Side-chain choices in a minibinder for a bacterial HTH cro/C1-type domain

How can a binder grip a surface where small hydrophobic side chains lie among polar and positively charged ones? Burying nonpolar surface is generally favorable, but a polar group taken out of water needs a new partner in return. This is the problem posed by a site on a bacterial HTH cro/C1-type domain-containing protein, whose helices and loops mix alanine, valine and leucine with serine, threonine, asparagine, lysine and arginine.

Target sequence: MAVSADEHRIACHLDRLLAARGMTLAHLAALVGVTVANLSVLKNGRAKAVRFSTLTAICDVLECTPGDLLTVLPKDGAGNGTSADPE

Starting minibinder, 93 residues: NSEARLEALAETIDEIEEAVFDVFSNPALFKKFEPSSAAERRLIELFDDWLKSDADFDEAADREFDRASKSILFSMSRKDLEDFRRRLRRLLQ

Predicted complex (target, then binder):
């Protein structure tokens, strides 16, 4: 998954974590107290933000850390490789 | 018994919402989907507007979106909901 010159390089692993626990997205939404739509946006990598309270609740239910749920994709080494940067 | 039927309907609606997001988050799939009713068209326009906004995951916007989307989905007949779900799932296979 490439960072297509967009705003962020955050990958969400909700699909994998739900599968590991045999839990549906709708069940997680009910336990956390948020909408399926809200979690669907997060699952599909479309969320621009997530509240820390929501993040805490998700992690409590899934028994994971924020780092298990969200990771930062590496840059392809091109972040500083323009003018004035000898390689 | 009516509690069980309301619960089953709510589950179907939740599944539809998830499927709509899965289709709409994939531009190739979204281009292939054709709404078959005014309700489906309104829903798709609502989802499209919401996905383009910078306000997704904003509490107030999320609650208003949920209210609006649920209102449309609950207005559809059971037959229309099942047909909608089937067509969405076919794209996701």
């Amino acid at each position: 998954m490439a960072v297509s010159a967009d705003e962020h390089r955050i990958a969400c692993h909700l699909d994998r974590l739900l599968a590991a626990r045999g839990m549906t997205l709708a069940h997680l939404a009910a336990l956390v107290g948020v909408t399926v739509a809200n979690l669907s946006v997060l699952k599909n990598g479309r969320a621009k933000a997530v509240r820390f309270s929501t993040l805490t609740a998700i992690c409590d239910v899934l028994e994971c850390t924020p780092g298990d749920l969200l990771t930062v994709l590496p840059k392809d080494g091109a972040g500083n490789g323009t003018s004035a940067d000898p390689e | 018994n009516s509690e069980a039927r309301l619960e089953a309907l709510a589950e179907t609606i939740d599944e539809i919402e998830e499927a709509v997001f899965d289709v709409f988050s994939n531009p190739a799939l979204f281009k292939k989907f054709e709404p078959s009713s005014a309700a489906e068209r309104r829903l798709i326009e609502l989802f499209d507007d919401w996905l383009k906004s910078d306000a997704d995951f904003d509490e107030a916007a999320d609650r208003e979106f949920d209210r609006a989307s649920k209102s449309i989905l609950f207005s559809m007949s059971r037959k229309d909901l099942e047909d909608f779900r089937r067509r969405l799932r076919r794209l996701l296979q």

All structures and effects on binding described here come from computation, and none has been measured. Each mutant makes one replacement in the baseline, meaning the best design so far, and is compared with that baseline.

Mutant 1. With F65Y, in the binder's helix 4, predicted affinity decreases. Binder Phe65 packs against target Ala37, whereas the mutant cannot be placed on the target with confidence, so its contacts are unknown. Tyrosine adds a hydroxyl to the ring, which may be costly to bury near an alanine methyl group. The starting design remains the baseline.

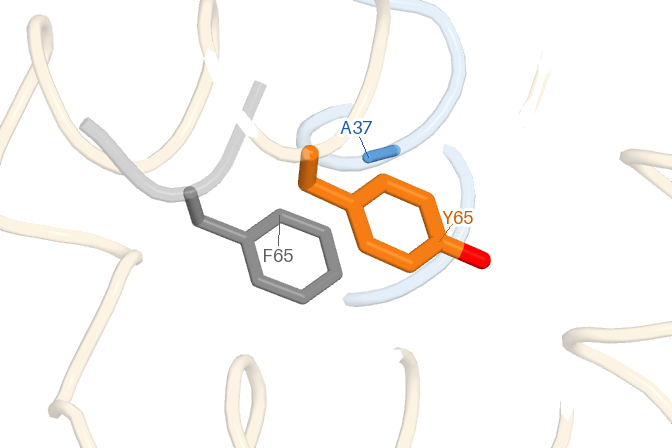
F65Y beside target Ala37, with the old side chain in gray, the new one in orange and the target in blue. Throughout, dashed lines are the polar contacts of just the one model drawn; the text follows the consensus of the predictions, so the two can differ.

Mutant 2. E59V, also in helix 4, decreases predicted affinity and is dropped. Binder Glu59 only grazes target Arg51, and the mutant has no reliable pose, so the contacts explain little. Possibly the glutamate offers a longer-range attraction to the arginine, or the beta-branched valine suits the helix less well.

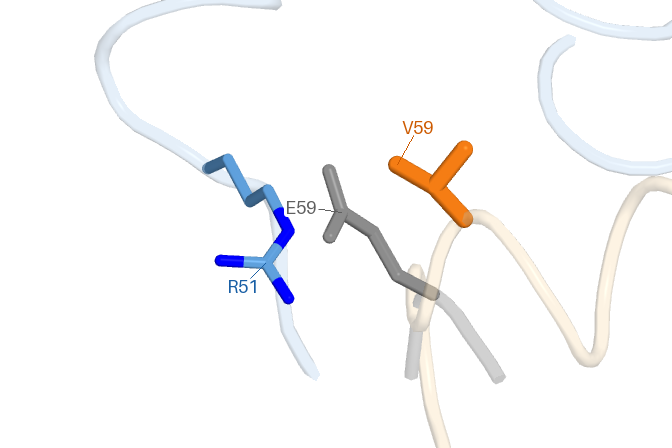
The E59V replacement with target Arg51.

Mutant 3. Predicted affinity decreases when D14Y is made in helix 1. Binder Asp14 rests against target Val36. An aromatic ring might seem a natural partner for valine, but no dependable arrangement of the complex emerges. Tyrosine may simply be too bulky here, and the aspartate stays.

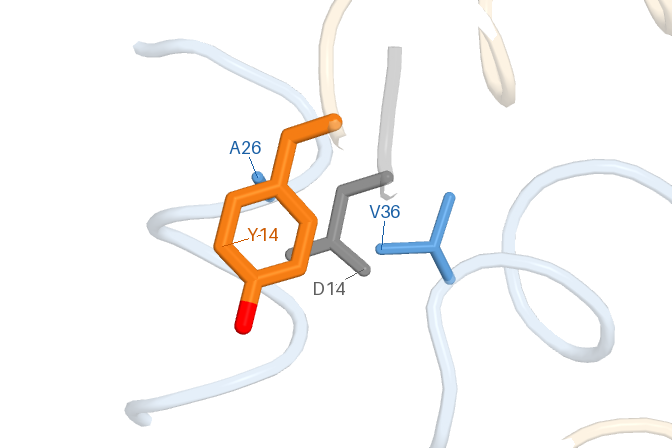
D14Y shown with target Ala26 and Val36.

Mutant 4. For D22N, further along helix 1, predicted affinity decreases. Binder Asp22 forms a salt bridge with target Lys43 and a hydrogen bond with target Asn44. The mutant's binding mode is uncertain. Asparagine keeps roughly the same shape and can still hydrogen bond, which suggests that the lost negative charge matters. The baseline is unchanged.

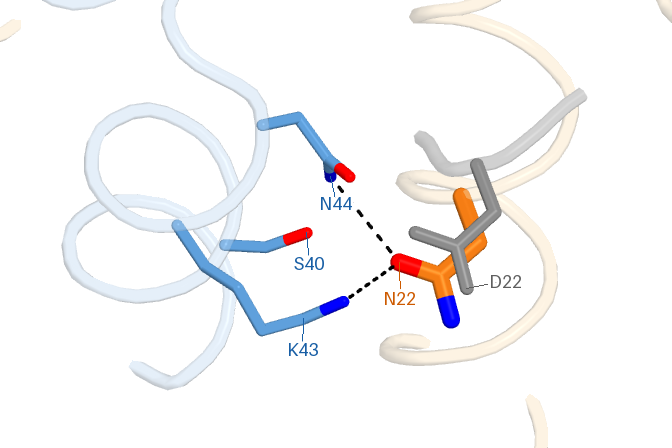
D22N alongside target Ser40, Lys43 and Asn44.

Mutant 5. The helix 4 replacement D66Q brings a decrease in predicted affinity and is not kept. Binder Asp66 lies against target Thr35, while the glutamine mutant gives no trustworthy pose. A longer, neutral side chain may fit less well, although the original contact does not establish why.

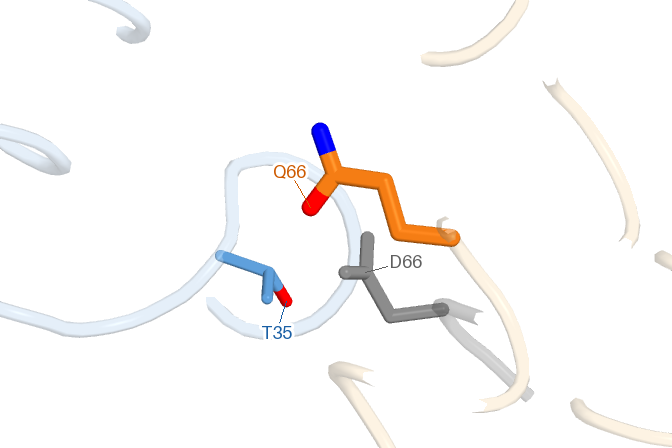
A close view of D66Q and target Thr35.

Mutant 6. With F21V, in helix 1, predicted affinity increases. Binder Phe21 covers target Ala37, Ser40 and Val41, and the smaller valine keeps Ser40 and Val41. Meanwhile, binder Trp50 gains packing against target Ala37 and Asn38. Some packing is lost: binder Leu51 with target Arg46, binder Phe57 with target Val50, and binder Asp62 with target Asn38. A plausible reading is that valine preserves a nonpolar contact while making room for the tryptophan to settle against the target helix. F21V enters the baseline.

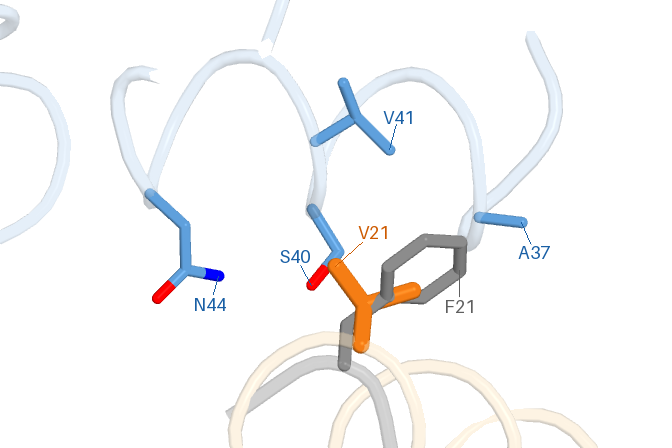
F21V with target Ala37, Ser40, Val41 and Asn44.

Mutant 7. F57Y, in the loop before helix 4, leaves predicted affinity about the same. Both rings pack against target Ala49, and a backbone hydrogen bond to target Arg51 persists, but tyrosine gives up packing with target Lys48. Elsewhere, binder Phe65 gains contact with target Ala37, and binder Glu59 loses its packing with target Arg51. These shifts may offset one another. The baseline keeps phenylalanine.

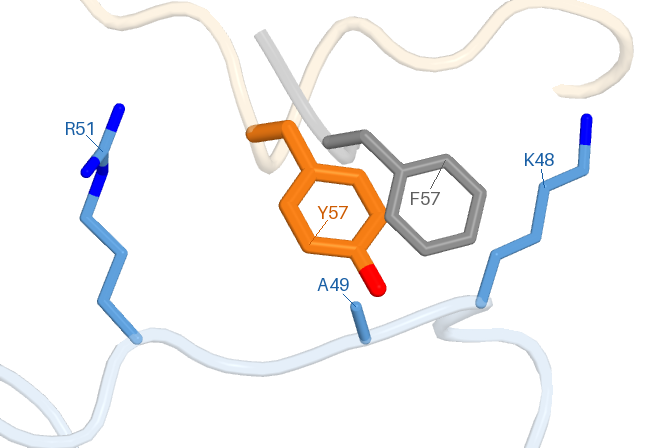
F57Y beside target Lys48, Ala49 and Arg51.

Mutant 8. Predicted affinity decreases with D22E in helix 1. Glutamate preserves the salt bridge to target Lys43, but merely packs against target Asn44, to which aspartate makes a hydrogen bond. Charge alone therefore seems insufficient: the extra methylene probably moves the carboxylate away from a position that serves both partners. Binder Asp22 is retained.

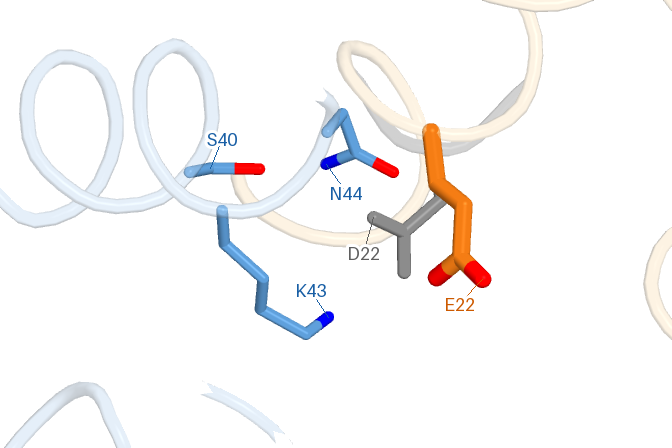
D22E shown with target Ser40, Lys43 and Asn44.

Mutant 9. W50E, in helix 3, sharply decreases predicted affinity and is discarded. In the baseline, binder Trp50 lies across target Ala37, Asn38 and Val41. The mutant cannot be positioned reliably. The likely cost is twofold, since a broad packing surface disappears and a charge arrives opposite a largely nonpolar patch.

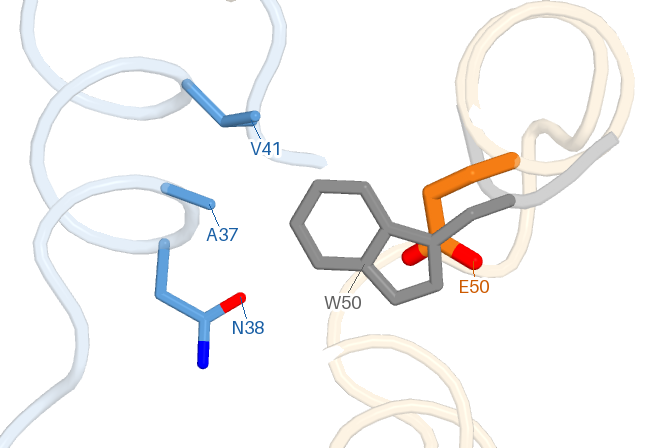
W50E laid onto the earlier design's pose, with target Ala37, Asn38 and Val41.

Mutant 10. When S25W is made in helix 1, predicted affinity decreases. Binder Ser25 sits against target Asn44 and Arg46, and where the tryptophan would sit is unresolved. A small polar residue can approach these polar neighbors closely, whereas an indole ring may crowd them. Serine stays in the baseline.

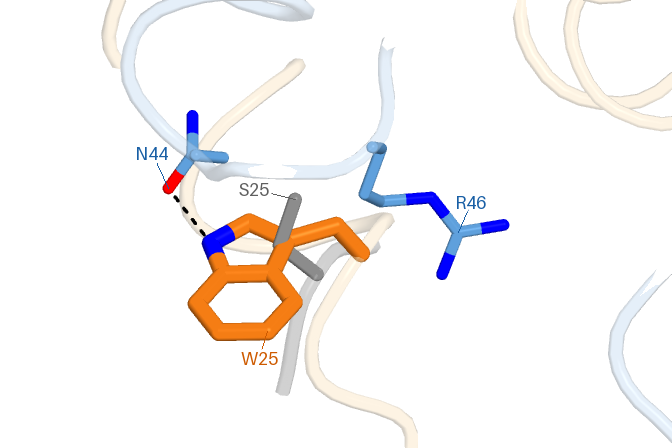
The S25W replacement with target Asn44 and Arg46.

Mutant 11. The loop replacement D58M produces a large decrease in predicted affinity and is dropped. Binder Asp58 makes only marginal contact with target Arg51, and the mutant has no well-defined pose, so the contacts do not account for the size of the effect. Aspartate often stabilizes the start of a helix, and this one immediately precedes helix 4. It may also be attracted to the target's basic loop, but both ideas are conjecture.

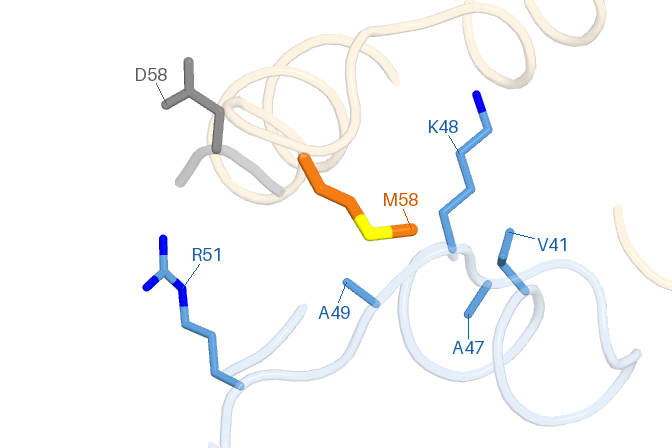
D58M with target Val41, Ala47, Lys48, Ala49 and Arg51.

Mutant 12. D22I, in helix 1, decreases predicted affinity. Isoleucine can reproduce neither the aspartate's salt bridge to target Lys43 nor its side-chain hydrogen bonding with target Asn44, and the modelled complex is unreliable. The result fits a need for a precisely placed carboxylate, so the baseline stands.

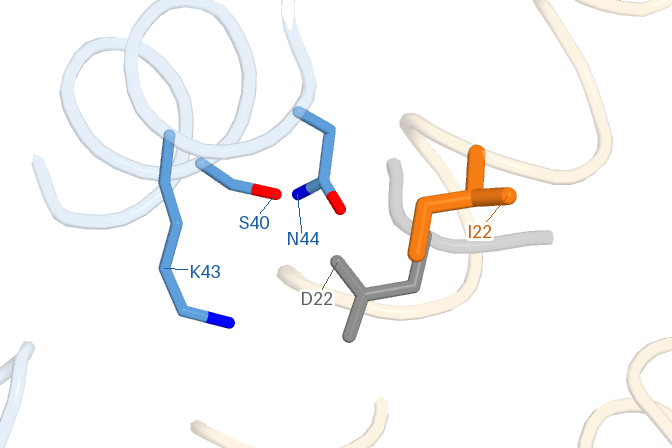
D22I beside target Ser40, Lys43 and Asn44.

Mutant 13. With E18N, in helix 1, predicted affinity decreases steeply. Binder Glu18 packs against target Leu25, makes a backbone hydrogen bond with target Ser40 and forms a salt bridge with target Lys43. No contacts can be confidently assigned to the asparagine. Being shorter and neutral, it probably sacrifices reach as well as charge pairing. Glutamate is kept.

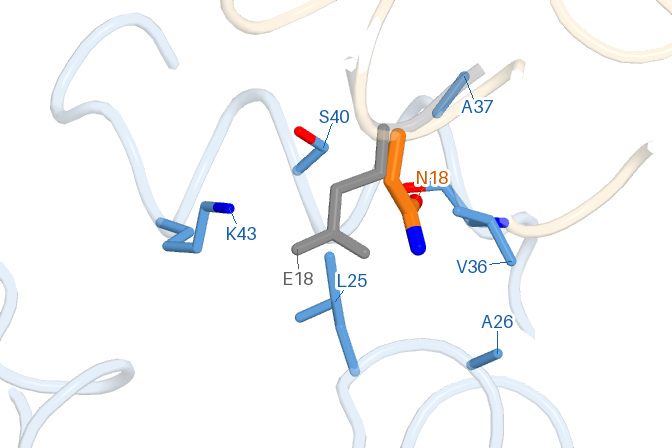
E18N laid onto the earlier design's pose, with target Leu25, Ala26, Val36, Ala37, Ser40 and Lys43.

Mutant 14. For D22Q, in helix 1, the decrease in predicted affinity is large. The aspartate's links to target Lys43 and Asn44 give way to an uncertain binding mode. Glutamine combines the neutrality of asparagine with the length of glutamate, so the two penalties may add, though the contacts do not show why it fares worse than isoleucine. Binder Asp22 remains.

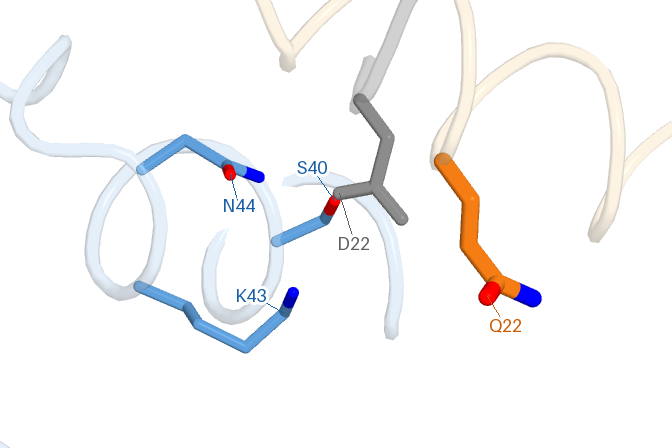
A close view of D22Q with target Ser40, Lys43 and Asn44.

Mutant 15. W50Y, in helix 3, increases predicted affinity. Tyrosine keeps the tryptophan's packing against target Ala37 and Val41, though not against Asn38. Binder Asp62 now packs against target Asn38 and hydrogen bonds to target Thr35, while binder Phe65 gains contact with target Ala37. Taken with W50E, this suggests that the patch favors an aromatic ring, and that a smaller ring lets helix 4 engage more fully. W50Y joins F21V in the baseline.

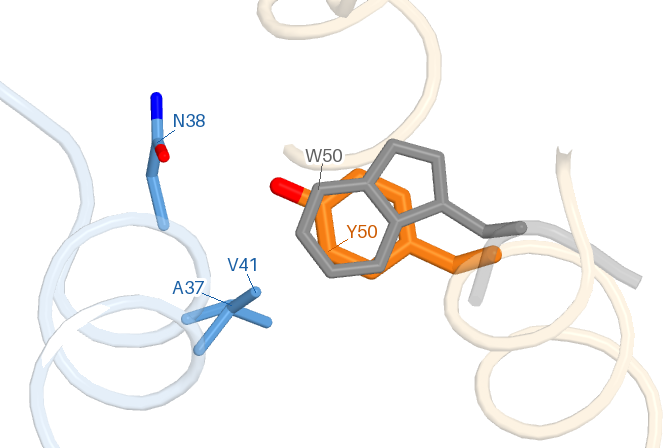
W50Y alongside target Ala37, Asn38 and Val41.

Mutant 16. E18W, in helix 1, greatly decreases predicted affinity and is not kept. Binder Glu18 still packs against target Leu25 and pairs with target Lys43 in this baseline, but the mutant finds no convincing placement. Since both a small amide and a large aromatic do poorly here, glutamate's combination of a slender chain and a terminal charge appears important.

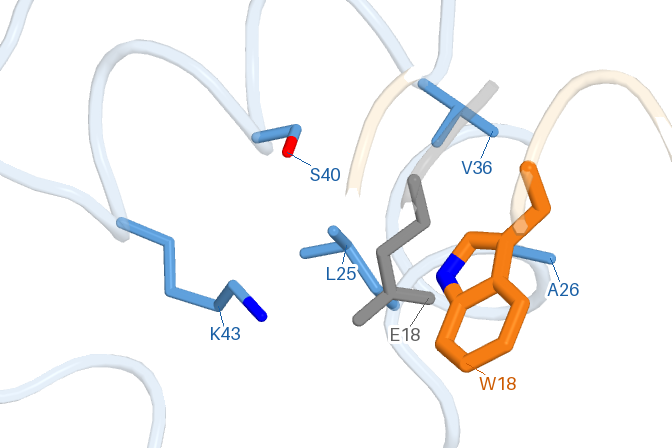
E18W with target Leu25, Ala26, Val36, Ser40 and Lys43.

Mutant 17. With E17I, in helix 1, predicted affinity increases greatly. Binder Glu17 hardly reaches target Val36 and Ala37, whereas isoleucine packs against both. Exchanging a carboxylate for a hydrocarbon plausibly buries this nonpolar patch without the cost of stripping water from a charge. Elsewhere, a backbone hydrogen bond to target Arg46 passes from binder Phe24 to binder Ser25. Binder Asp56 gains a hydrogen bond to the backbone of target Lys48, and binder Asp62 gains packing against target Thr35. E17I is carried forward.

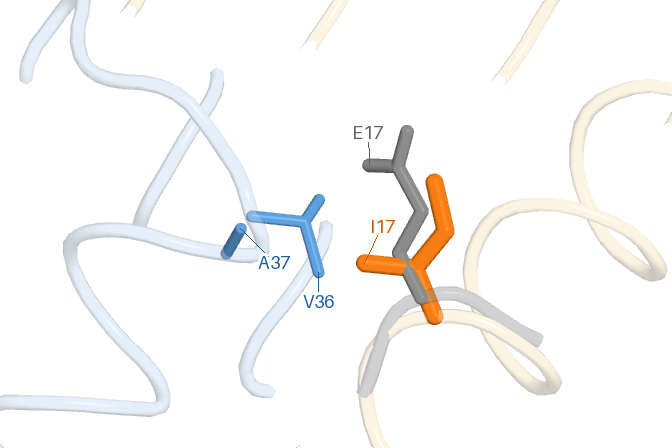
E17I beside target Val36 and Ala37.

The best design overall is E17I+F21V+W50Y. Its predicted affinity is far higher than that of the starting design, and its interface is modelled with confidence.

Final sequence: NSEARLEALAETIDEIIEAVVDVFSNPALFKKFEPSSAAERRLIELFDDYLKSDADFDEAADREFDRASKSILFSMSRKDLEDFRRRLRRLLQ

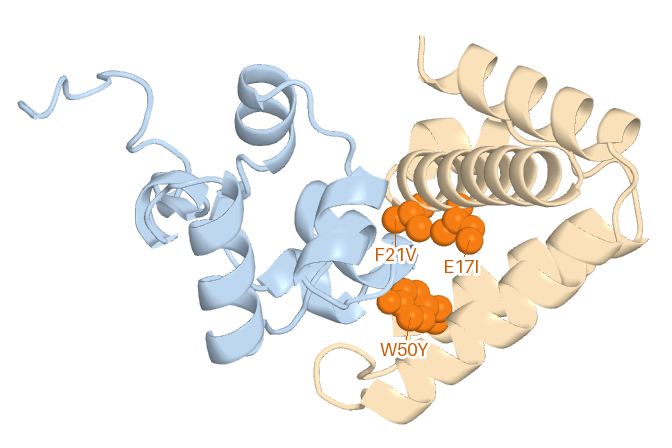
The whole final complex, with the target in pale blue, the binder in pale orange and the side chains that differ from the start as orange spheres.

What does this target want from a binder? At the patch formed by target Val36, Ala37 and Val41, the predictions favor hydrophobic side chains of well-matched size: on the binder, an aliphatic Ile17, a compact Val21 and an aromatic Tyr50, supported by Phe65. More bulk is not automatically useful, as the smaller residue is preferred in both F21V and W50Y.

Around that patch, the predictions favor exact polar partners. Binder Glu18 and Asp22 both pair with target Lys43, and the short aspartate also hydrogen bonds to target Asn44. A small binder Ser25 fits beside target Asn44 and Arg46. In the final model, binder Ser53, Asp56 and Phe57 hold the target loop at Lys48, Ala49 and Arg51 through hydrogen bonds involving the backbone, and either phenylalanine or tyrosine serves at binder position 57. Binder Asp62, Arg63 and Asp66 gather around target Thr35.

The predictions argue against neutralizing binder position 18 or 22, lengthening the acid at 22, placing an acid at 50, putting large aromatics at 14, 18 or 25, or adding a hydroxyl at 65. They also favor keeping binder Asp58, Glu59 and Asp66, even though these acids make only modest direct contact with the target.